Interviewer: The target is a peptidase C39-like domain-containing protein from Pseudomonadota.

Target sequence: MPNLTFQQFTGLSCGAACLLVAAKELGIAQMPDMTGSGVPNTGMWIGQPLELSNGCERAIYAVTANGVDTYSMPDGIARAGQMLGLDVSVSMSGCVVPKVLEWKYPNVRDQLDELGVEILSGTPALAENERMLVAVGIGGLGLHWVLYRSDGTYMDPAYARNYTCSLWGMGQLGVLRYIDTGIYVVVGTPTV

Starting nanobody, numbered sequentially: QVQLQESGGGLVQAGGSLRLSCAASGRKSKFNIMGWFRQAPGKEREFVAAIKMIAGNTKYVDSVKGRFTISRDNSKNTVYLEMNSLKPEDTAVYYCGARRARPNAGLGVDDFAYWGQGTQVTVSS

Predicted complex (target, then binder):
């Protein structure tokens, strides 16, 4: 599968867009039954081909953002990834941003526990069959998700572009540089 | 702590059926994958079947495909193994296993961290 690109349909759907691209690259062929997720009914998408479309992205975003018009958090991304049939893990590196996340959003840890997902320490090393969603900070105020691959490339759904440079070289001409928050969601081809 | 409790084993004649259950309970008892392994006398514990608790995907060892069906009930935090067309070679202690999501994990005995006590299944000829 070549390195795909896709543009997020809103400024808040970046996590869903990254997950959609990851799922397509990892060979997920059809939209899953998401009706048992506890999030508003997404049943109209069951069995539709998984395609790089705003329709598939919206259905995924309903799960990743828990049906609310907000940034997706690691628990929502993990839930959608598992519902897509992917293997999912969550890692956090560094002290400040992960601790602020846990303090301000304590439900994230509880939700990950309900999904059977532990929060691992450190920066993951990717196998060929894995993709990583990286939470980045923008200008100290914004949160964004980009997709990282085992070949060392990034996909940024804000611009529908693949990059071979580091996170520091991404962003809007170096003015709003991306800063790695140390929050990662790794998805991989299913073992089952 | 986490407890996995198997039930439903017993003695059955060849061609018969049994249904095994495994209920998970305790603190942090939600798992990404649950499954069944079996150990015949003098043999190593071997994979039988597994299910992803959220997505529902299943996998079976070849020798049981078409005869055994694994399922789950998330409201009861329980997995089941429906065993049909049982053969004497299915005789073993059946163990429920569980694991959390983590990188590079497979479906081997060493990949599962939580185990039940086991339930005996005996198939007479």
């Amino acid at each position: 599968m070549p390195n795909l690109t896709f543009q997020q349909f809103t400024g808040l759907s970046c996590g869903a867009a990254c997950l959609l691209v990851a799922a397509k690259e990892l060979g997920i062929a059809q939209m899953p039954d998401m009706t048992g997720s506890g999030v508003p009914n997404t049943g109209m998408w069951i069995g539709q081909p998984l395609e790089l479309s705003n329709g598939c992205e919206r259905a995924i975003y309903a799960v990743t953002a828990n049906g609310v018009d907000t940034y997706s958090m690691p628990d929502g991304i993990a839930r959608a990834g598992q519902m897509l049939g992917l293997d999912v893990s969550v890692s956090m590196s560094g002290c400040v941003v992960p601790k602020v996340l846990e303090w301000k959003y304590p439900n994230v840890r509880d939700q990950l526990d309900e999904l059977g997902v532990e929060i691992l320490s450190g920066t993951p090393a990717l196998a060929e069959n894995e993709r990583m969603l990286v939470a980045v900070g923008i200008g100290g105020l914004g949160l964004h998700w980009v997709l990282y691959r085992s070949d060392g490339t990034y996909m940024d759904p804000a611009y529908a572009r693949n990059y071979t440079c580091s996170l520091w070289g991404m962003g809007q001409l170096g003015v709003l540089r991306y800063i790695d928050t140390g929050i990662y969601v790794v998805v991989g081809t299913p073992t089952v | 702590q986490v407890q996995l409790q198997e039930s439903g084993g017993g003695l059955v004649q060849a061609g018969g059926s049994l249904r095994l259950s495994c209920a998970a309970s305790g603190r942090k008892s939600k798992f990404n994958i649950m499954g069944w392994f079996r150990q015949a006398p003098g043999k190593e514990r071997e994979f039988v079947a597994a299910i992803k608790m959220i997505a529902g995907n299943t996998k079976y060892v070849d020798s049981v495909k078409g005869r055994f069906t694994i399922s789950r009930d998330n409201s009861k935090n329980t997995v089941y193994l429906e065993m049909n067309s049982l053969k004497p070679e299915d005789t073993a202690v059946y163990y429920c296993g569980a694991r959390r999501a983590r990188p590079n994990a497979g479906l081997g005995v060493d990949d599962f961290a939580y185990w039940g006590q086991g339930t005996q299944v005996t198939v007479s000829s």

Designer: All structures and effects on binding here are computed, not measured.

Interviewer: Take Ala50 to Arg with Lys59 to Arg, in CDR2. Both original residues graze target Val192, and Lys59 also Thr191.

Designer: The variant ranks far lower, with no reliable binding pose. Two bulky cations may crowd the target's C-terminus, though their effects can't be separated.

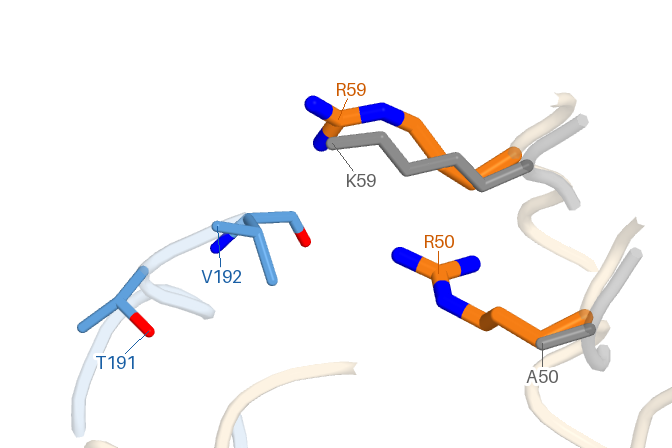
Ala50 to Arg and Lys59 to Arg near target Thr191 and Val192, with old side chains gray, new ones orange and target residues blue. Each close-up shows one of several predicted models, with close polar atoms joined by dashes; the discussion ignores those that don't recur across predictions.

Interviewer: What about Ala101 to Ser in CDR3? The alanine rests against target Val117 and makes a backbone hydrogen bond with Gly116.

Designer: Predicted affinity increases, making this the working design. Serine keeps that bond and adds one to target Val88's backbone, while binder Pro103 gains contact with target Asp87, Val88 and Ser89. This anchoring apparently outweighs a lost salt bridge between binder Lys30 and target Glu114.

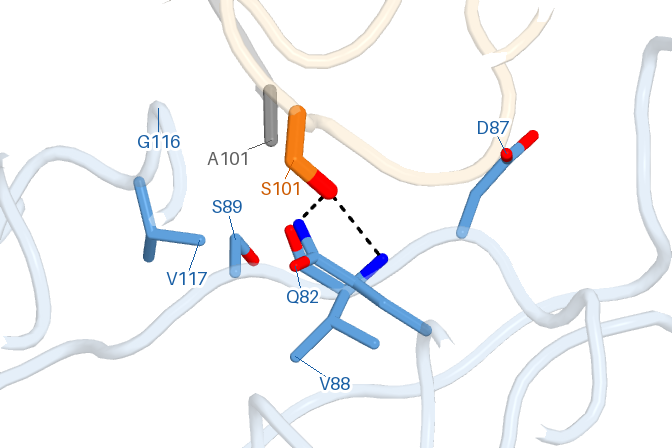
Ala101 to Ser near target Val88, Gly116 and Val117.

Interviewer: And Lys59 to Tyr, replacing that light contact with target Thr191 and Val192?

Designer: It ranks far lower. Tyrosine only brushes target Pro190, and binder Lys52 and Asn57 lose Val192. The ring may displace the target's tail.

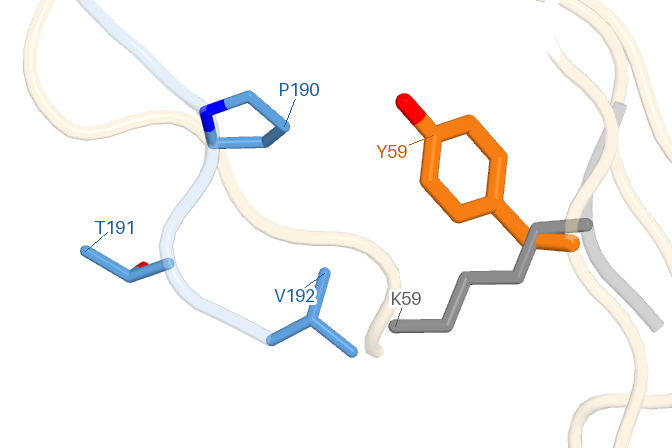
Lys59 to Tyr near target Pro190, Thr191 and Val192.

Interviewer: Pro103 to Asp with Gly106 to Ser? The proline lies against target Asp87 to Ser89, Glu130 and Val186 to Gly188; the glycine skims Thr191.

Designer: Predicted affinity decreases sharply, and the pose becomes uncertain. Target Asp87 and Glu130 could repel the aspartate, although losing glycine's flexibility might also matter.

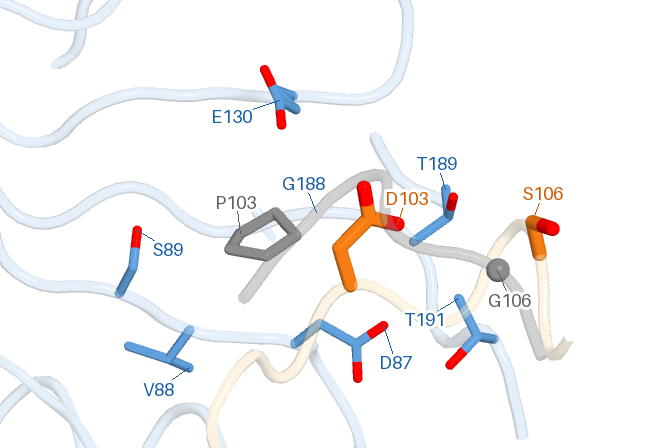
Pro103 to Asp and Gly106 to Ser near target Asp87, Glu130 and Thr191.

Interviewer: Ile33 to Leu in CDR1, with Ala50 to Met? They lightly touch target Asp87 and Val192, respectively.

Designer: These are predicted to impair binding severely. Neither new residue holds a contact, binder Lys52 and Asn57 lose target Val192, and Pro103 loses target Asp87. Binder Arg100 gains bonds to target Asp113 and Val117, so the loops may have shifted.

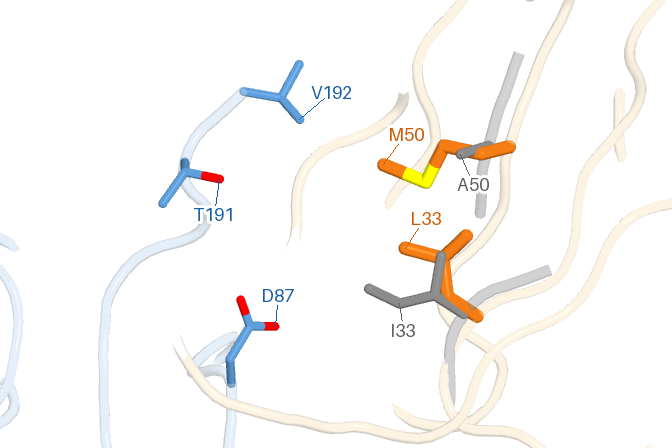
Ile33 to Leu and Ala50 to Met near target Asp87 and Val192.

Interviewer: Suppose Ile33 to Gln, beside target Asp87, accompanies Pro103 to Trp, against the target's strands.

Designer: That ranks far lower and yields no dependable pose. Tryptophan is plausibly too large for proline's niche, but glutamine may contribute.

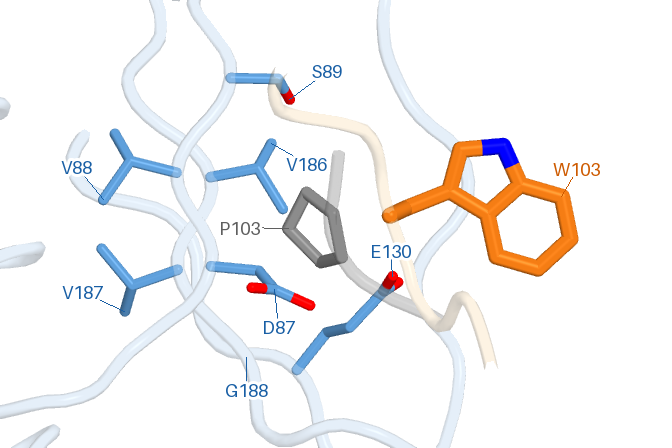
Pro103 to Trp near target Ser89, Glu130 and Val186.

Interviewer: Asn57 to Ile with Ser101 to His? The CDR2 asparagine touches target Val192, and the serine bonds to Val88 and Gly116.

Designer: Predicted affinity decreases steeply, with no trustworthy pose. Histidine may not fit between those target backbones, though isoleucine's role is unresolved.

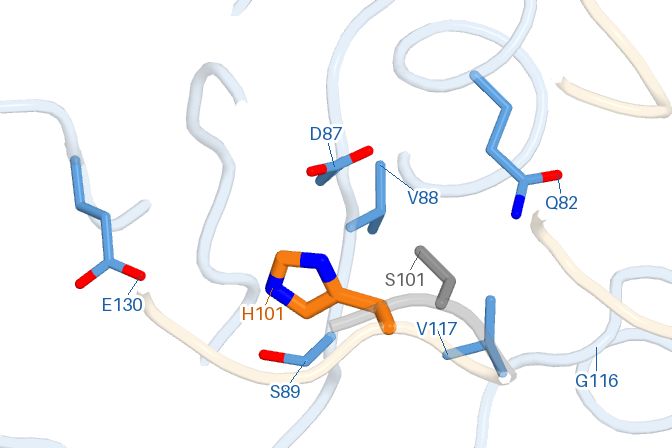
Ser101 to His near target Val88 and Gly116.

Interviewer: How does Pro103 to Arg fare alone, given proline's broad contact around target Ser89 and Val186?

Designer: Far lower in rank. Arginine forms a salt bridge with target Glu130 and bonds to Ala125's backbone, but keeps only Val186 among its close packing partners. Complementary charge apparently can't replace a snug fit.

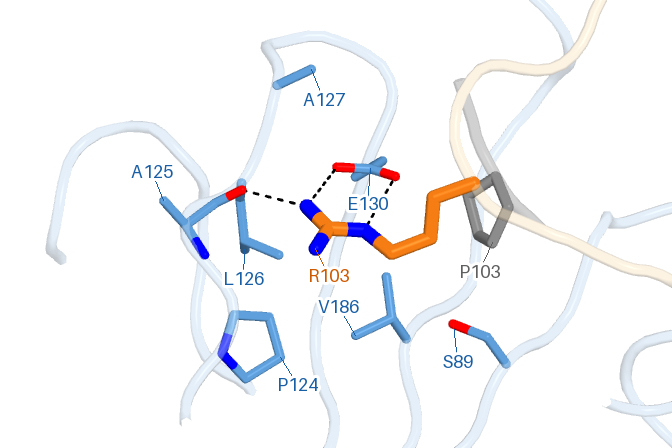
Pro103 to Arg near target Ala125, Glu130 and Val186.

Interviewer: And Pro103 to Ser, on that same patch?

Designer: Predicted affinity is essentially unchanged, so proline stays. Serine retains target Glu130, Val186 and Val187 and hydrogen-bonds to Ser89 and Glu130. Compactness seems more important than the ring itself.

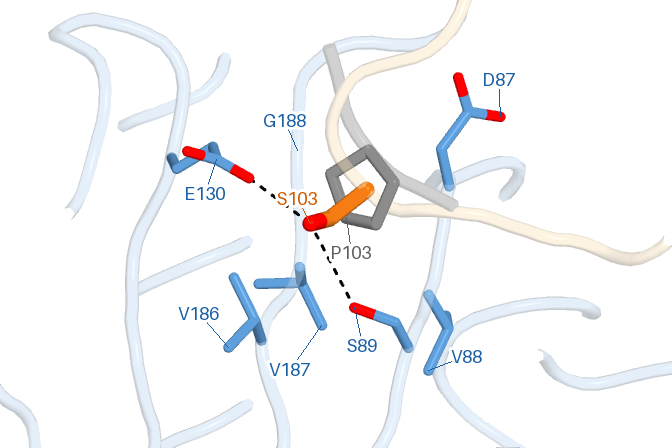
Pro103 to Ser near target Ser89, Glu130 and Val187.

Interviewer: Asn57 to Tyr with Arg99 to Leu? The asparagine meets target Val192; the CDR3 arginine grazes Asp87 and Thr191.

Designer: The pair ranks lower. Tyrosine lies against target Gly85 and leucine has no stable contact, while binder Lys30 and Arg100 gain salt bridges to target Glu114 and Asp113. Removing a positive charge near Asp87 could be the cost.

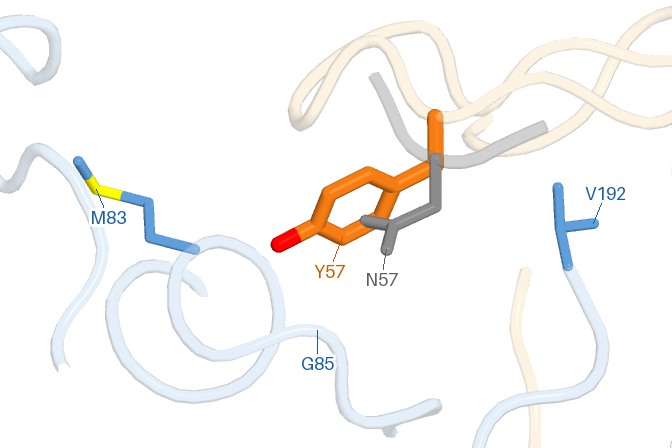
Asn57 to Tyr near target Gly85 and Val192.

Interviewer: Asn57 to Lys alone, next to target Val192?

Designer: It is predicted to impair binding. Lysine still touches Val192, and binder Asn104 gains contact with target Glu130, so the contacts don't explain the decline.

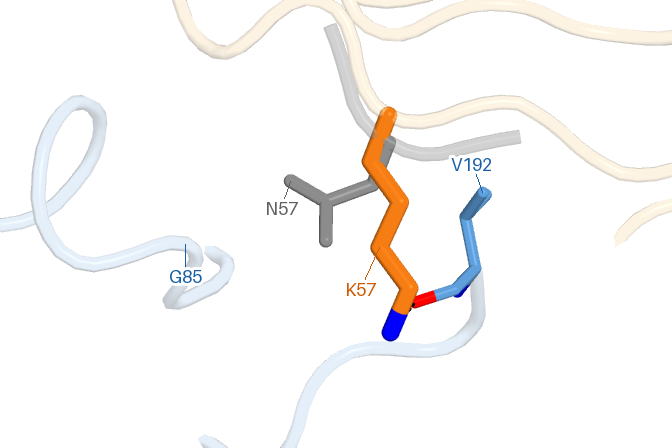
Asn57 to Lys near target Gly85 and Val192.

Interviewer: Asn32 to Gly with Gly108 to Ser? The CDR1 asparagine leans on target Gln82; the CDR3 glycine has no lasting contact.

Designer: This ranks higher and becomes the working design. Gly32 makes a backbone hydrogen bond with target Gly116, and binder Lys30 regains its salt bridge to Glu114. Glycine probably lets CDR1 approach more closely, though Ser108, still without steady contact, could help indirectly.

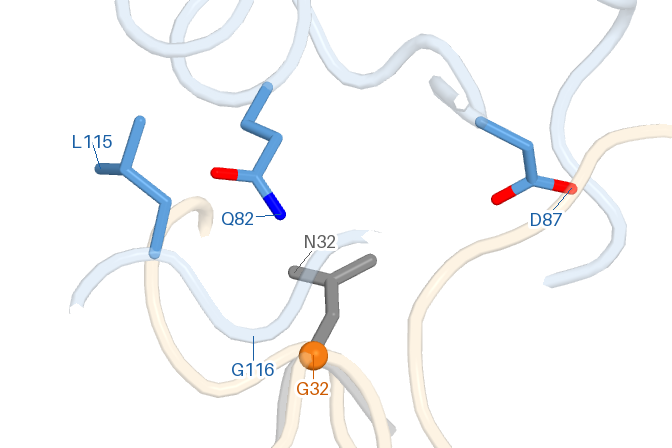
Asn32 to Gly near target Gln82 and Gly116.

Interviewer: Ile54 to Val with Arg100 to Lys? The CDR2 isoleucine contacts target Gln82 and Met83, and the arginine spans Gly116 to Glu118.

Designer: The ranking is about level, so neither is kept. Valine preserves both contacts and lysine loses only Val117, as might be expected when the chemistry stays similar.

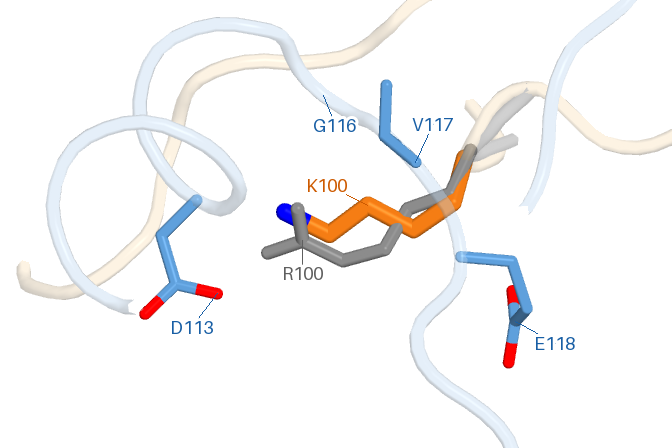
Arg100 to Lys near target Gly116, Val117 and Glu118.

Interviewer: Arg102 to Tyr with Asn104 to Arg? The arginine touches target Glu118, and the asparagine hydrogen-bonds to Asn129 and Glu130.

Designer: Predicted affinity decreases. Tyrosine keeps Glu118, and Arg104 reaches target Ala125 and Ala127 and forms a salt bridge with Glu130. However, the Asn129 bond disappears and binder Arg100 loses target Val117 and Glu118, suggesting CDR3 sits less well.

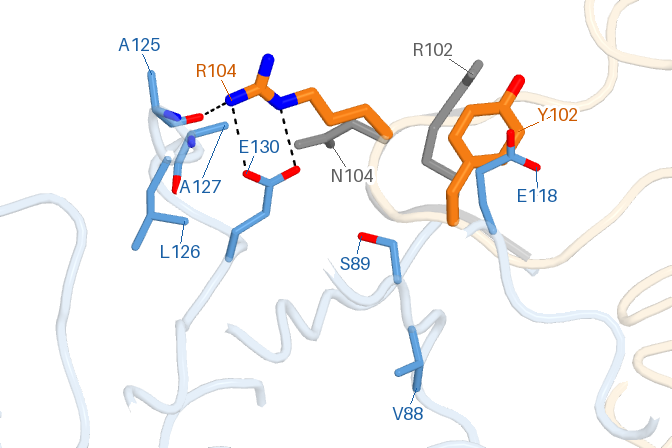
Arg102 to Tyr and Asn104 to Arg near target Glu118, Ala125 and Glu130.

Interviewer: Gly32 to Leu with Leu107 to Ile? The glycine bonds to target Gly116, and the leucine contacts Val192.

Designer: The variant ranks far lower, without a credible pose. A side chain at 32 may block the backbone's approach, though isoleucine's different branching could also interfere.

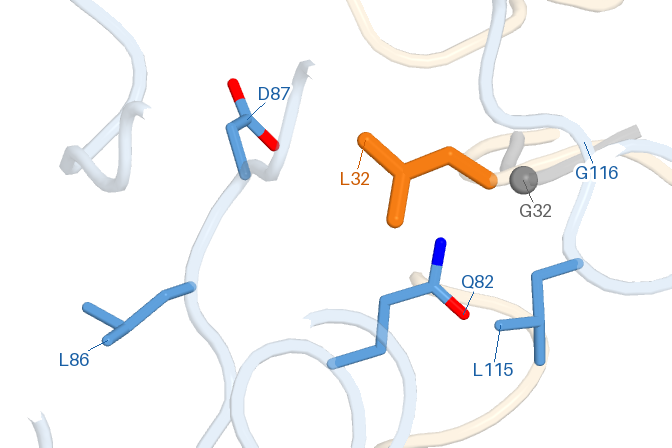
Gly32 to Leu near target Gln82 and Gly116.

Interviewer: Ile54 to Val, beside target Gln82 and Met83, with Pro103 to Leu, on the strands?

Designer: Binding is predicted to be greatly impaired, and the pose is unresolved. Valine is tolerated alongside Lys100, so leucine's bulk is the likelier cause.

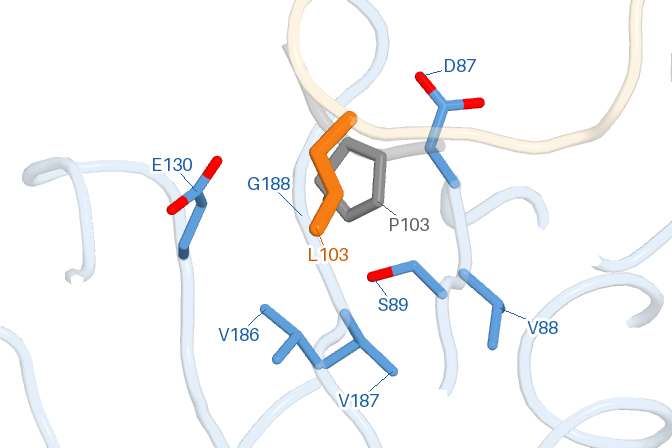
Pro103 to Leu near target Ser89, Glu130 and Val186.

Interviewer: Asn57 to Phe with Ser101 to Asp? The asparagine touches target Val192; the serine bonds to the backbones of Val88, Gly116 and Glu118.

Designer: Predicted affinity increases greatly, giving a new working design. Phenylalanine settles on target Leu84 and Gly85, and binder Ala55 gains target Met83. Aspartate keeps the backbone bonds, adds a hydrogen bond to target Gln82 and contacts Asp87, Val88 and Val117. Together, these gains seem to outweigh its like charge beside Asp87, but neither substitution can be credited alone.

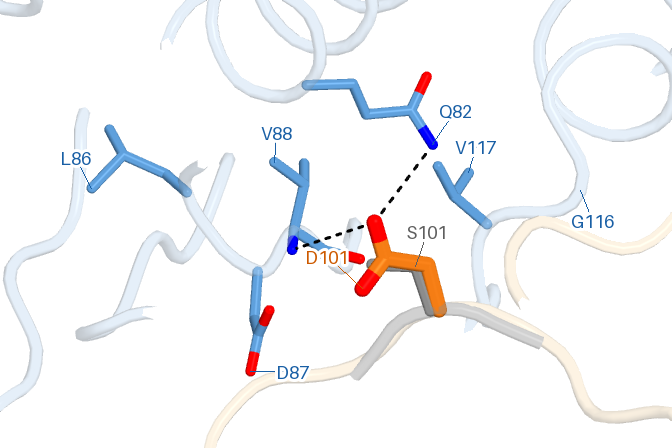
Ser101 to Asp near target Gln82, Asp87, Val88 and Gly116.

Interviewer: Ile54 to Asn with Ala105 to Thr? The isoleucine now rests on target Gln82 and Leu115, and the alanine skims Thr191.

Designer: That ranks lower. Asparagine hydrogen-bonds to Gln82 and Leu115's backbone, threonine stays peripheral, and binder Asp101 loses target Val117. Polar bonds may be a poor trade for hydrophobic packing here.

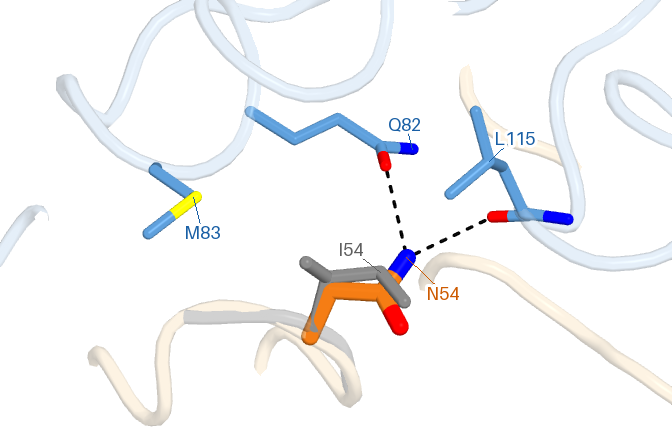
Ile54 to Asn near target Gln82, Met83 and Leu115.

Interviewer: Which design is best overall?

Designer: The one carrying Gly32, Phe57, Asp101 and Ser108. It ranks far higher than the start, with a confidently predicted interface.

Its sequence: QVQLQESGGGLVQAGGSLRLSCAASGRKSKFGIMGWFRQAPGKEREFVAAIKMIAGFTKYVDSVKGRFTISRDNSKNTVYLEMNSLKPEDTAVYYCGARRDRPNAGLSVDDFAYWGQGTQVTVSS

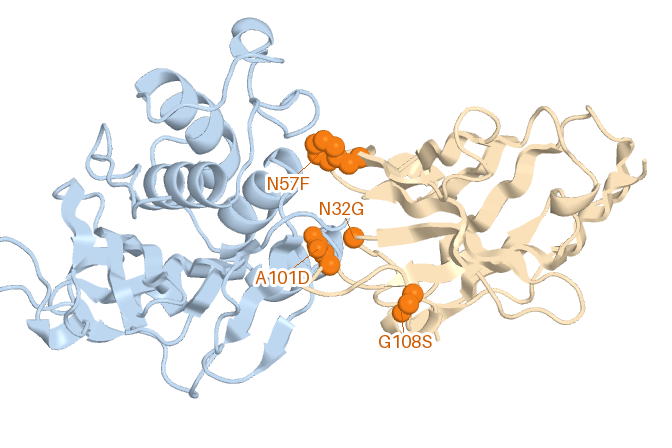
The final complex, with the target pale blue, the binder pale orange and side chains differing from the start as orange spheres.

Interviewer: What does this target want from a binder?

Designer: The predictions favor a closely fitted CDR3: a short polar residue at 101 bonding to target Val88, Gly116 and Glu118, compact proline or serine at 103, and asparagine at 104 for Asn129 and Glu130. In CDR1, the best design has glycine at 32 against target Gly116, with Lys28 and Lys30 pairing with target Asp113 and Glu114. In CDR2, Lys52 pairs with target Asp87, while nonpolar side chains at 54 and 57 cover the region from Gln82 to Gly85.

The predictions disfavor bulk at 103, tyrosine at 59 and lysine at 57. Less certainly, since these come from paired substitutions, they argue against large residues at 32, 50 and 101, aspartate at 103 and replacing Ile33. An added salt bridge does not appear to compensate for lost fit.